# Shaping an antibody against a bacterial monooxygenase

The binding site on the antibiotic biosynthesis monooxygenase of *Tessaracoccus antarcticus* poses a problem of mixed chemistry. Its helices, strands and loops place arginines, aspartates and histidines beside leucines and methionines. An antibody must cover nonpolar surface without stranding charged groups away from water and without a partner.

All structures and binding effects described here are computed, and none is measured.

Target sequence: MDHMGQRIMGVVTAHVAPEREEEFLAGIREILAGEKPDGFLRYEVLRGRDGLWLIHSVWRDREAMSALRAQGKTPAALMLLDRVGATHSHDLFTIEVST

Starting antibody Fv: VH: EVQLVQSGAEVKKPGESLKISCKGSGYTFTDYYIGWVRQMPGKGLEWMGFIDPEDSDTNYAPSFQGQVTISADKSISTAYLQWSSLKASDTAMYYCARSIYPYYPITYASWGQGTLVTVSS VL: DIQMTQSPSSLSASVGDRVTITCRASQSYNIEVAWYQQKPGKAPKLLIYADDILKSGVPSRFSGSGSGTDFTLTISSLQPEDFATYYCQQFYGLQSTFGQGTKVEIK

Numbering is sequential along each chain. Antibody residues are marked heavy-chain or light-chain, and unmarked residues belong to the target. Each mutant is built on, and compared with, the incumbent, the best design so far.

## The CDR-H3 loop

Lysine in place of heavy-chain Tyr101 is predicted to be damaging. The tyrosine rests against Leu78 and His90, whereas the mutant cannot be placed reliably on the target. A flexible, charged chain is probably a poor substitute for a ring beside leucine.

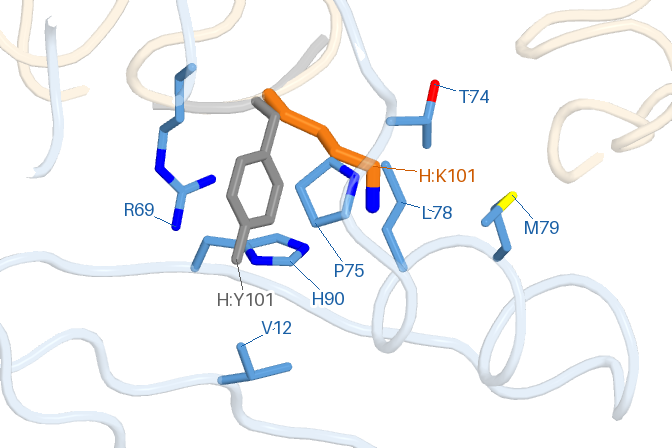
Lysine at heavy-chain 101 is overlaid on the incumbent's pose near Leu78 and His90, with the old side chain gray, the new one orange and target residues blue. Throughout, dashed lines are the polar contacts of just the one model drawn; some don't hold up in repeat predictions, and the text doesn't count them.

A mutant with leucine in place of heavy-chain Pro102 and serine in place of heavy-chain Pro105 is predicted to bind worse. The first proline touches His90 and Leu92, the second Ala70, and without them the binding position becomes uncertain. Prolines may hold this loop in shape, though neither mutation can be blamed individually.

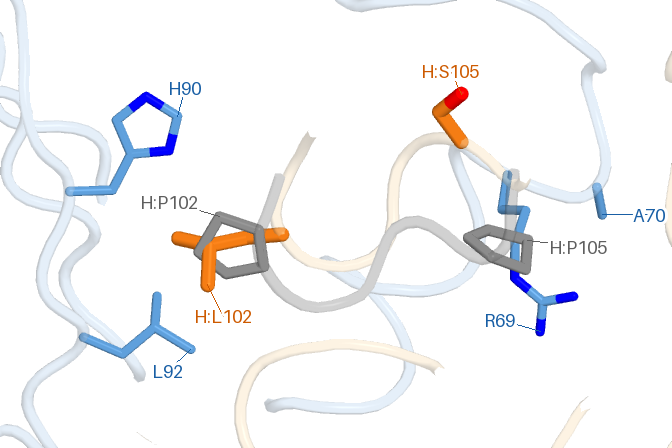
Leucine at heavy-chain 102 and serine at heavy-chain 105 are shown with Arg69, Ala70, His90 and Leu92.

The calculation disfavors arginine in place of heavy-chain Tyr103. The tyrosine hydrogen-bonds to Arg62 and lies against it, Met65 and Leu92. The mutant has no dependable modelled arrangement, plausibly because it brings positive charge to an already arginine-rich patch.

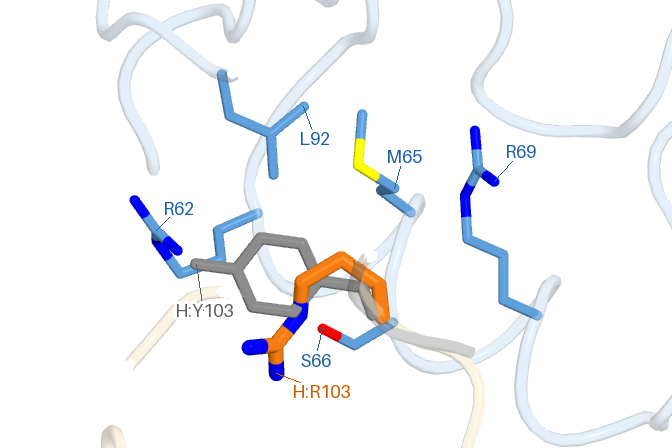
Arginine at heavy-chain 103 is overlaid on the incumbent's pose near Arg62, Met65 and Leu92.

Histidine in place of heavy-chain Tyr103 is also predicted to be harmful, again leaving the complex poorly defined. Its smaller, more polar ring may cover Met65 and Leu92 less well.

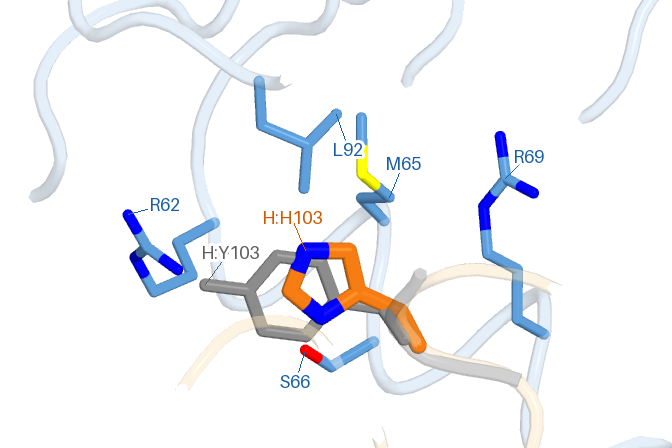
Histidine at heavy-chain 103 is overlaid on the incumbent's pose near Arg62, Met65 and Leu92.

Glutamate in place of heavy-chain Asp31, together with tryptophan in place of heavy-chain Tyr103, is predicted to be tolerated. Glutamate preserves the contact with Leu92. Tryptophan keeps Met65 but gives up Leu92 and Arg62, hydrogen bond included. A large ring may matter more than that bond, although the two mutations could offset each other. Without a gain, the incumbent stays.

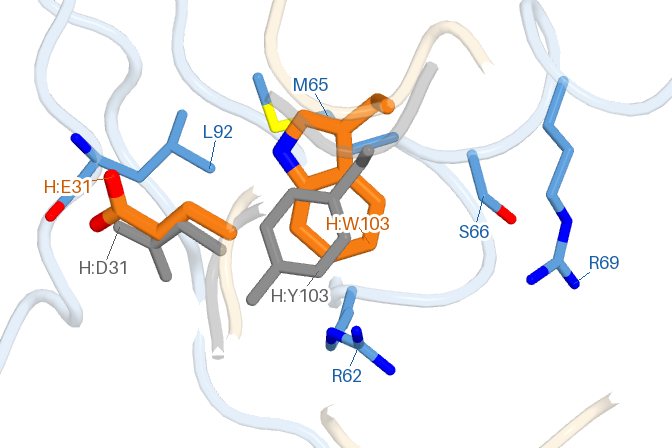
Tryptophan at heavy-chain 103 and glutamate at heavy-chain 31 appear with Arg62, Met65 and Leu92.

Threonine in place of heavy-chain Tyr104 is predicted to destabilize the complex. The tyrosine lies along Gly72, Lys73 and Thr74, hydrogen-bonding to the Gly72 backbone and to Thr74. The mutant yields no trustworthy placement. Threonine retains a hydroxyl but is probably too short to span this target loop.

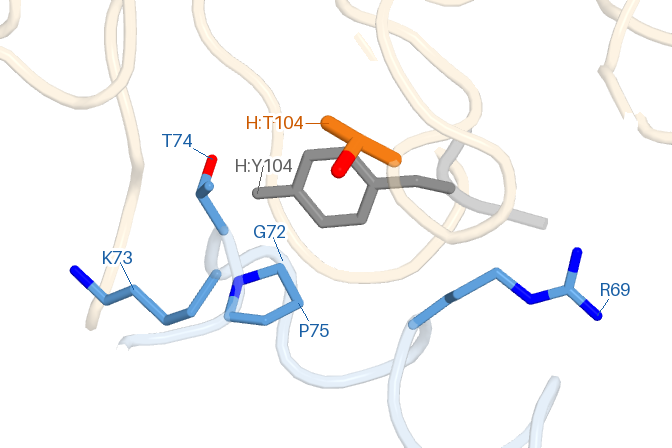
Threonine at heavy-chain 104 is shown beside Gly72, Lys73 and Thr74.

Combining arginine in place of heavy-chain Tyr101 with isoleucine in place of light-chain Leu94 is predicted to be damaging. The original residues meet Leu78 and His90, and Ala70, respectively, but the mutant's contacts cannot be assigned with confidence. The result echoes lysine at heavy-chain 101, though the isoleucine may contribute.

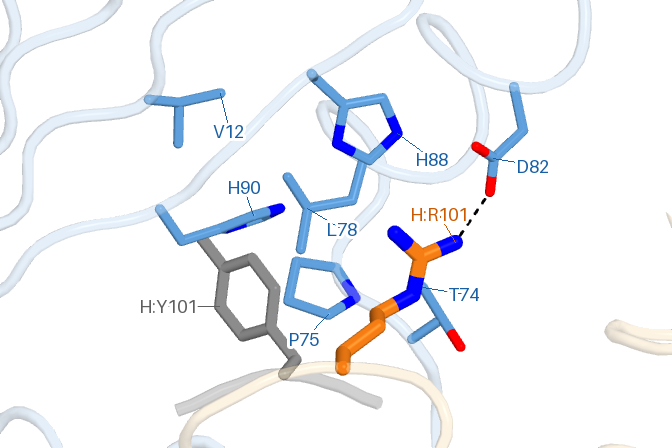
Arginine at heavy-chain 101 is shown with Val12, Leu78, Asp82 and His90.

## CDR-H1 and the flanking tyrosines

Aspartate in place of heavy-chain Tyr33 is predicted to be advantageous. The tyrosine only grazes Ser66, while aspartate forms a salt bridge with Arg69. Heavy-chain Phe50 also comes against Arg69, and heavy-chain Ile100 against Leu78. Giving the arginine a countercharge is the likely benefit, and this mutant becomes the incumbent.

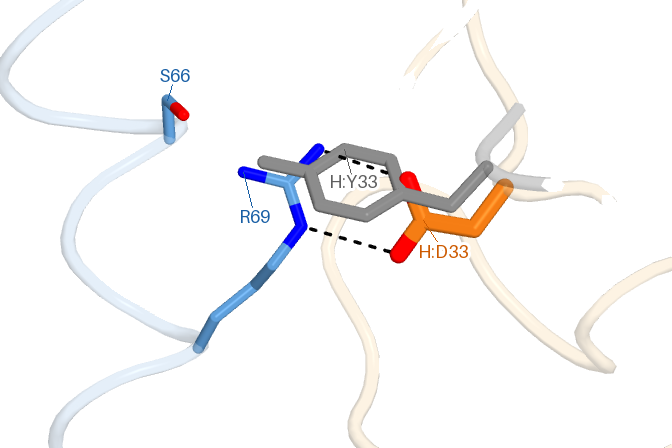
Aspartate at heavy-chain 33 is shown with Ser66 and Arg69.

Phenylalanine in place of light-chain Tyr49 is predicted to be harmless, with no gain. This framework tyrosine touches Thr74, Leu78 and Asp82, and hydrogen-bonds to Asp82 and the Leu78 backbone. Phenylalanine merely leans on Asp82, but heavy-chain Tyr101 picks up a hydrogen bond to that aspartate, perhaps compensating. The incumbent keeps its tyrosine.

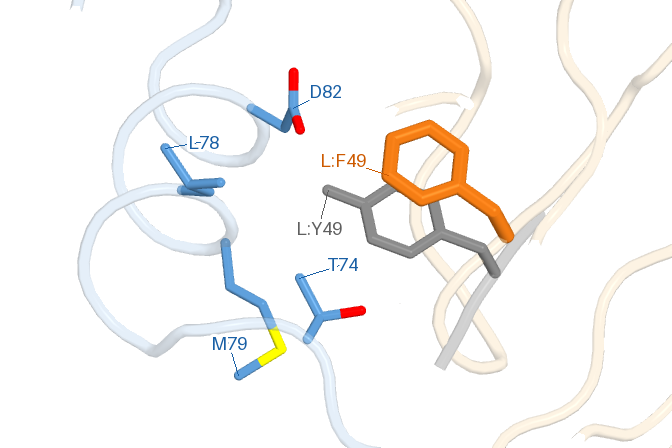
Phenylalanine at light-chain 49 is shown with Thr74, Leu78 and Asp82.

With aspartate in place of heavy-chain Tyr32, the antibody is predicted to bind much better. A hydrogen bond to the His90 backbone gives way to hydrogen bonding and close contact with the histidine itself. Heavy-chain Tyr101 additionally reaches Val12, and heavy-chain Pro105 reaches Arg69. A carboxylate is a good acceptor for a histidine NH, which may explain the gain. The new incumbent carries both introduced aspartates.

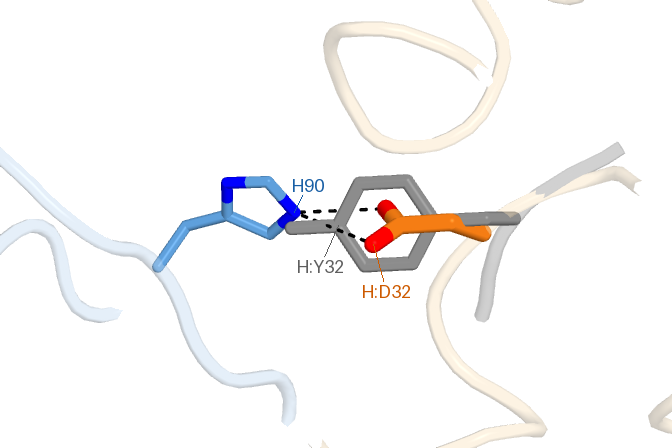
Aspartate at heavy-chain 32 is shown beside His90.

Phenylalanine in place of heavy-chain Tyr104 leaves predicted binding about unchanged, so it is not adopted. The hydrogen bond to Thr74 disappears, but the ring still covers Lys73, Thr74 and Pro75. Taken with the threonine mutant, this suggests that the ring matters more than the hydroxyl.

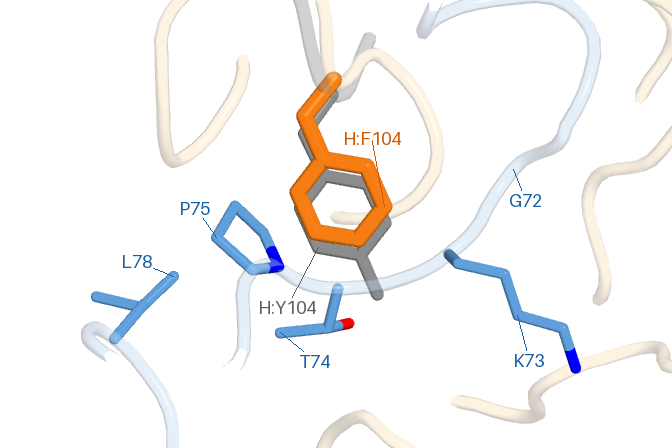
Phenylalanine at heavy-chain 104 is shown with Lys73, Thr74 and Pro75.

## Opposite His90 and Arg69

Asparagine in place of heavy-chain Asp32 is strongly disfavored by the calculation. Although nearly identical in size, it loses His90 and finds no stable partner. The salt bridge between light-chain Lys55 and Asp82 also disappears. Since neutral tyrosine and asparagine both trail aspartate, negative charge appears important here, perhaps because His90 can take on a positive one.

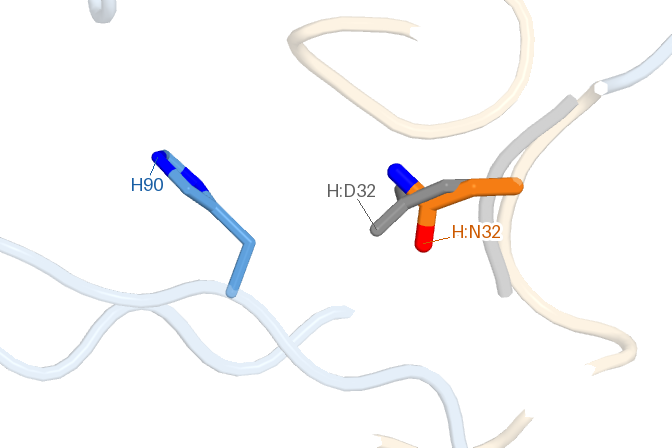
Asparagine at heavy-chain 32 is shown with His90.

Threonine in place of heavy-chain Asp33 is predicted to bind worse. The salt bridge dwindles to a faint touch on Arg69, and heavy-chain Phe50 loses that arginine too. Heavy-chain Pro102 gains a backbone hydrogen bond to Arg69, but this apparently cannot replace the charge pair.

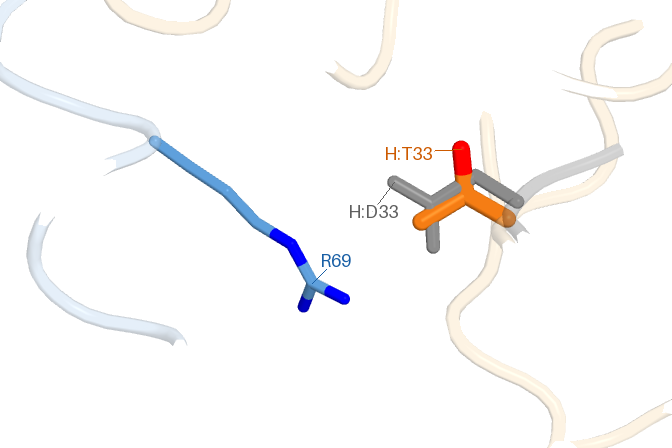
Threonine at heavy-chain 33 is shown with Arg69.

Restoring tyrosine in place of heavy-chain Asp33 is predicted to be very harmful. This time tyrosine touches and hydrogen-bonds to Arg69, yet the salt bridge is gone, and heavy-chain Phe50 and heavy-chain Asp52 lose their contact with the arginine. Neutral hydrogen bonding seems insufficient, and the bulky ring may crowd its neighbors.

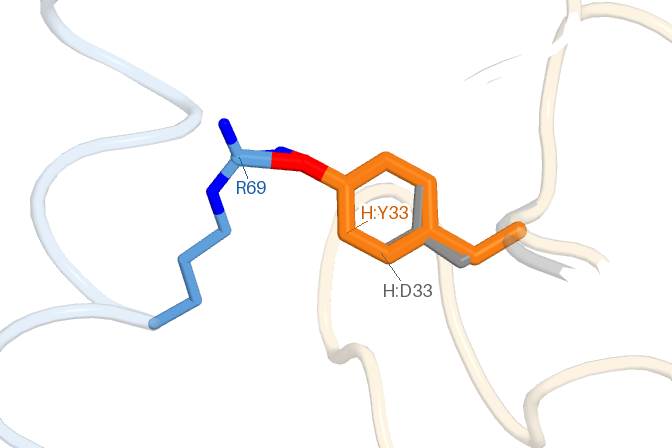
Tyrosine at heavy-chain 33 is shown with Arg69.

## Along the Leu78 helix

Tryptophan in place of light-chain Tyr49 is predicted to destabilize the complex severely. It retains Thr74, Leu78 and the hydrogen bond to Asp82, and adds Met79, but loses the bond to the Leu78 backbone. Meanwhile light-chain Ala50 leaves Thr74 and Met79, and light-chain Lys55 loses its salt bridge to Asp82. Phenylalanine also lacks the backbone bond and is tolerated, so excess bulk is the likelier cause.

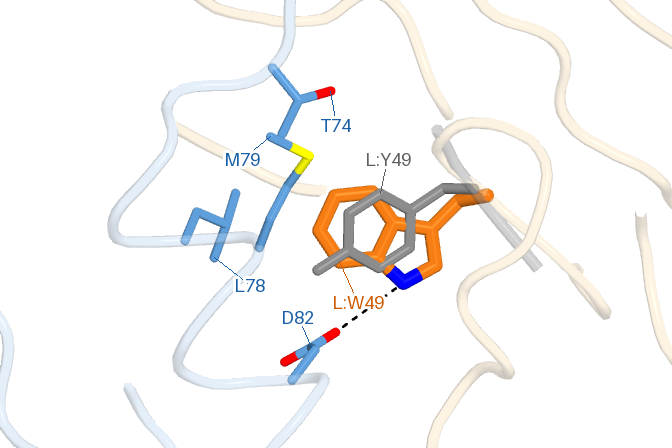
Tryptophan at light-chain 49 is shown with Thr74, Leu78, Met79 and Asp82.

The calculation favors tryptophan in place of heavy-chain Tyr101 combined with glutamate in place of light-chain Gly93. Tryptophan keeps Val12, Pro75 and Leu78, and exchanges His90 for Ala77 and Leu81, a nonpolar setting suited to its broad ring. Elsewhere, heavy-chain Tyr104 reaches Leu78 and light-chain Ser56 makes a backbone hydrogen bond to Asp82. Like the glycine before it, the glutamate makes no lasting target contact. Improved packing is a plausible explanation, but the mutations are not tested separately, and both enter the incumbent.

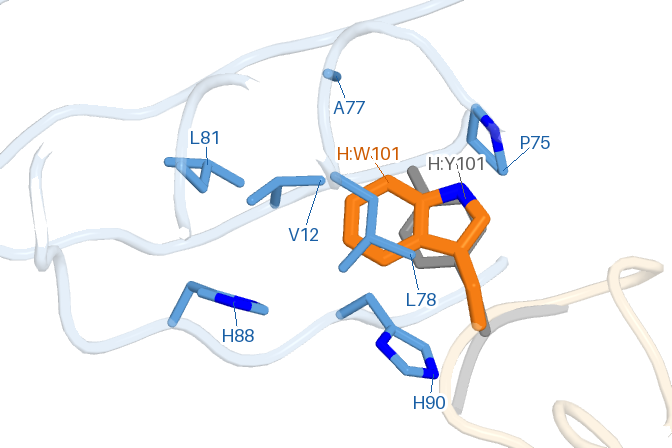
Tryptophan at heavy-chain 101 is shown with Val12, Pro75, Ala77, Leu78 and Leu81.

## The assembled interface

This incumbent is the best design overall, predicted to bind far better than the starting antibody, with a confidently modelled interface. Its mutations are heavy-chain Asp32, Asp33 and Trp101, and light-chain Glu93.

Final antibody Fv: VH: EVQLVQSGAEVKKPGESLKISCKGSGYTFTDDDIGWVRQMPGKGLEWMGFIDPEDSDTNYAPSFQGQVTISADKSISTAYLQWSSLKASDTAMYYCARSIWPYYPITYASWGQGTLVTVSS VL: DIQMTQSPSSLSASVGDRVTITCRASQSYNIEVAWYQQKPGKAPKLLIYADDILKSGVPSRFSGSGSGTDFTLTISSLQPEDFATYYCQQFYELQSTFGQGTKVEIK

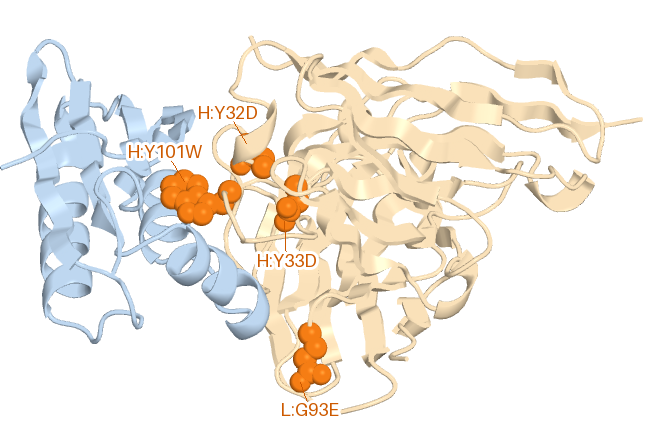
The final complex shows the target in pale blue, the antibody in pale orange and the mutated side chains as orange spheres.

The predictions favor short, acidic side chains at heavy-chain 32 and 33, facing His90 and Arg69, and large aromatics through CDR-H3. Heavy-chain 101 covers the nonpolar patch around Val12, Leu78 and Leu81, heavy-chain 103 meets Met65, and heavy-chain 104 spans Lys73 to Pro75. At light-chain 49, beside Asp82, they favor a ring the size of tyrosine or phenylalanine, with the hydroxyl optional there and at heavy-chain 104.

They disfavor neutral residues at heavy-chain 32 or 33, positive charge at heavy-chain 101 or 103, histidine at heavy-chain 103, threonine at heavy-chain 104, and joint replacement of the CDR-H3 prolines. They also warn against enlarging light-chain 49 to tryptophan, where added contact comes at the expense of neighboring interactions.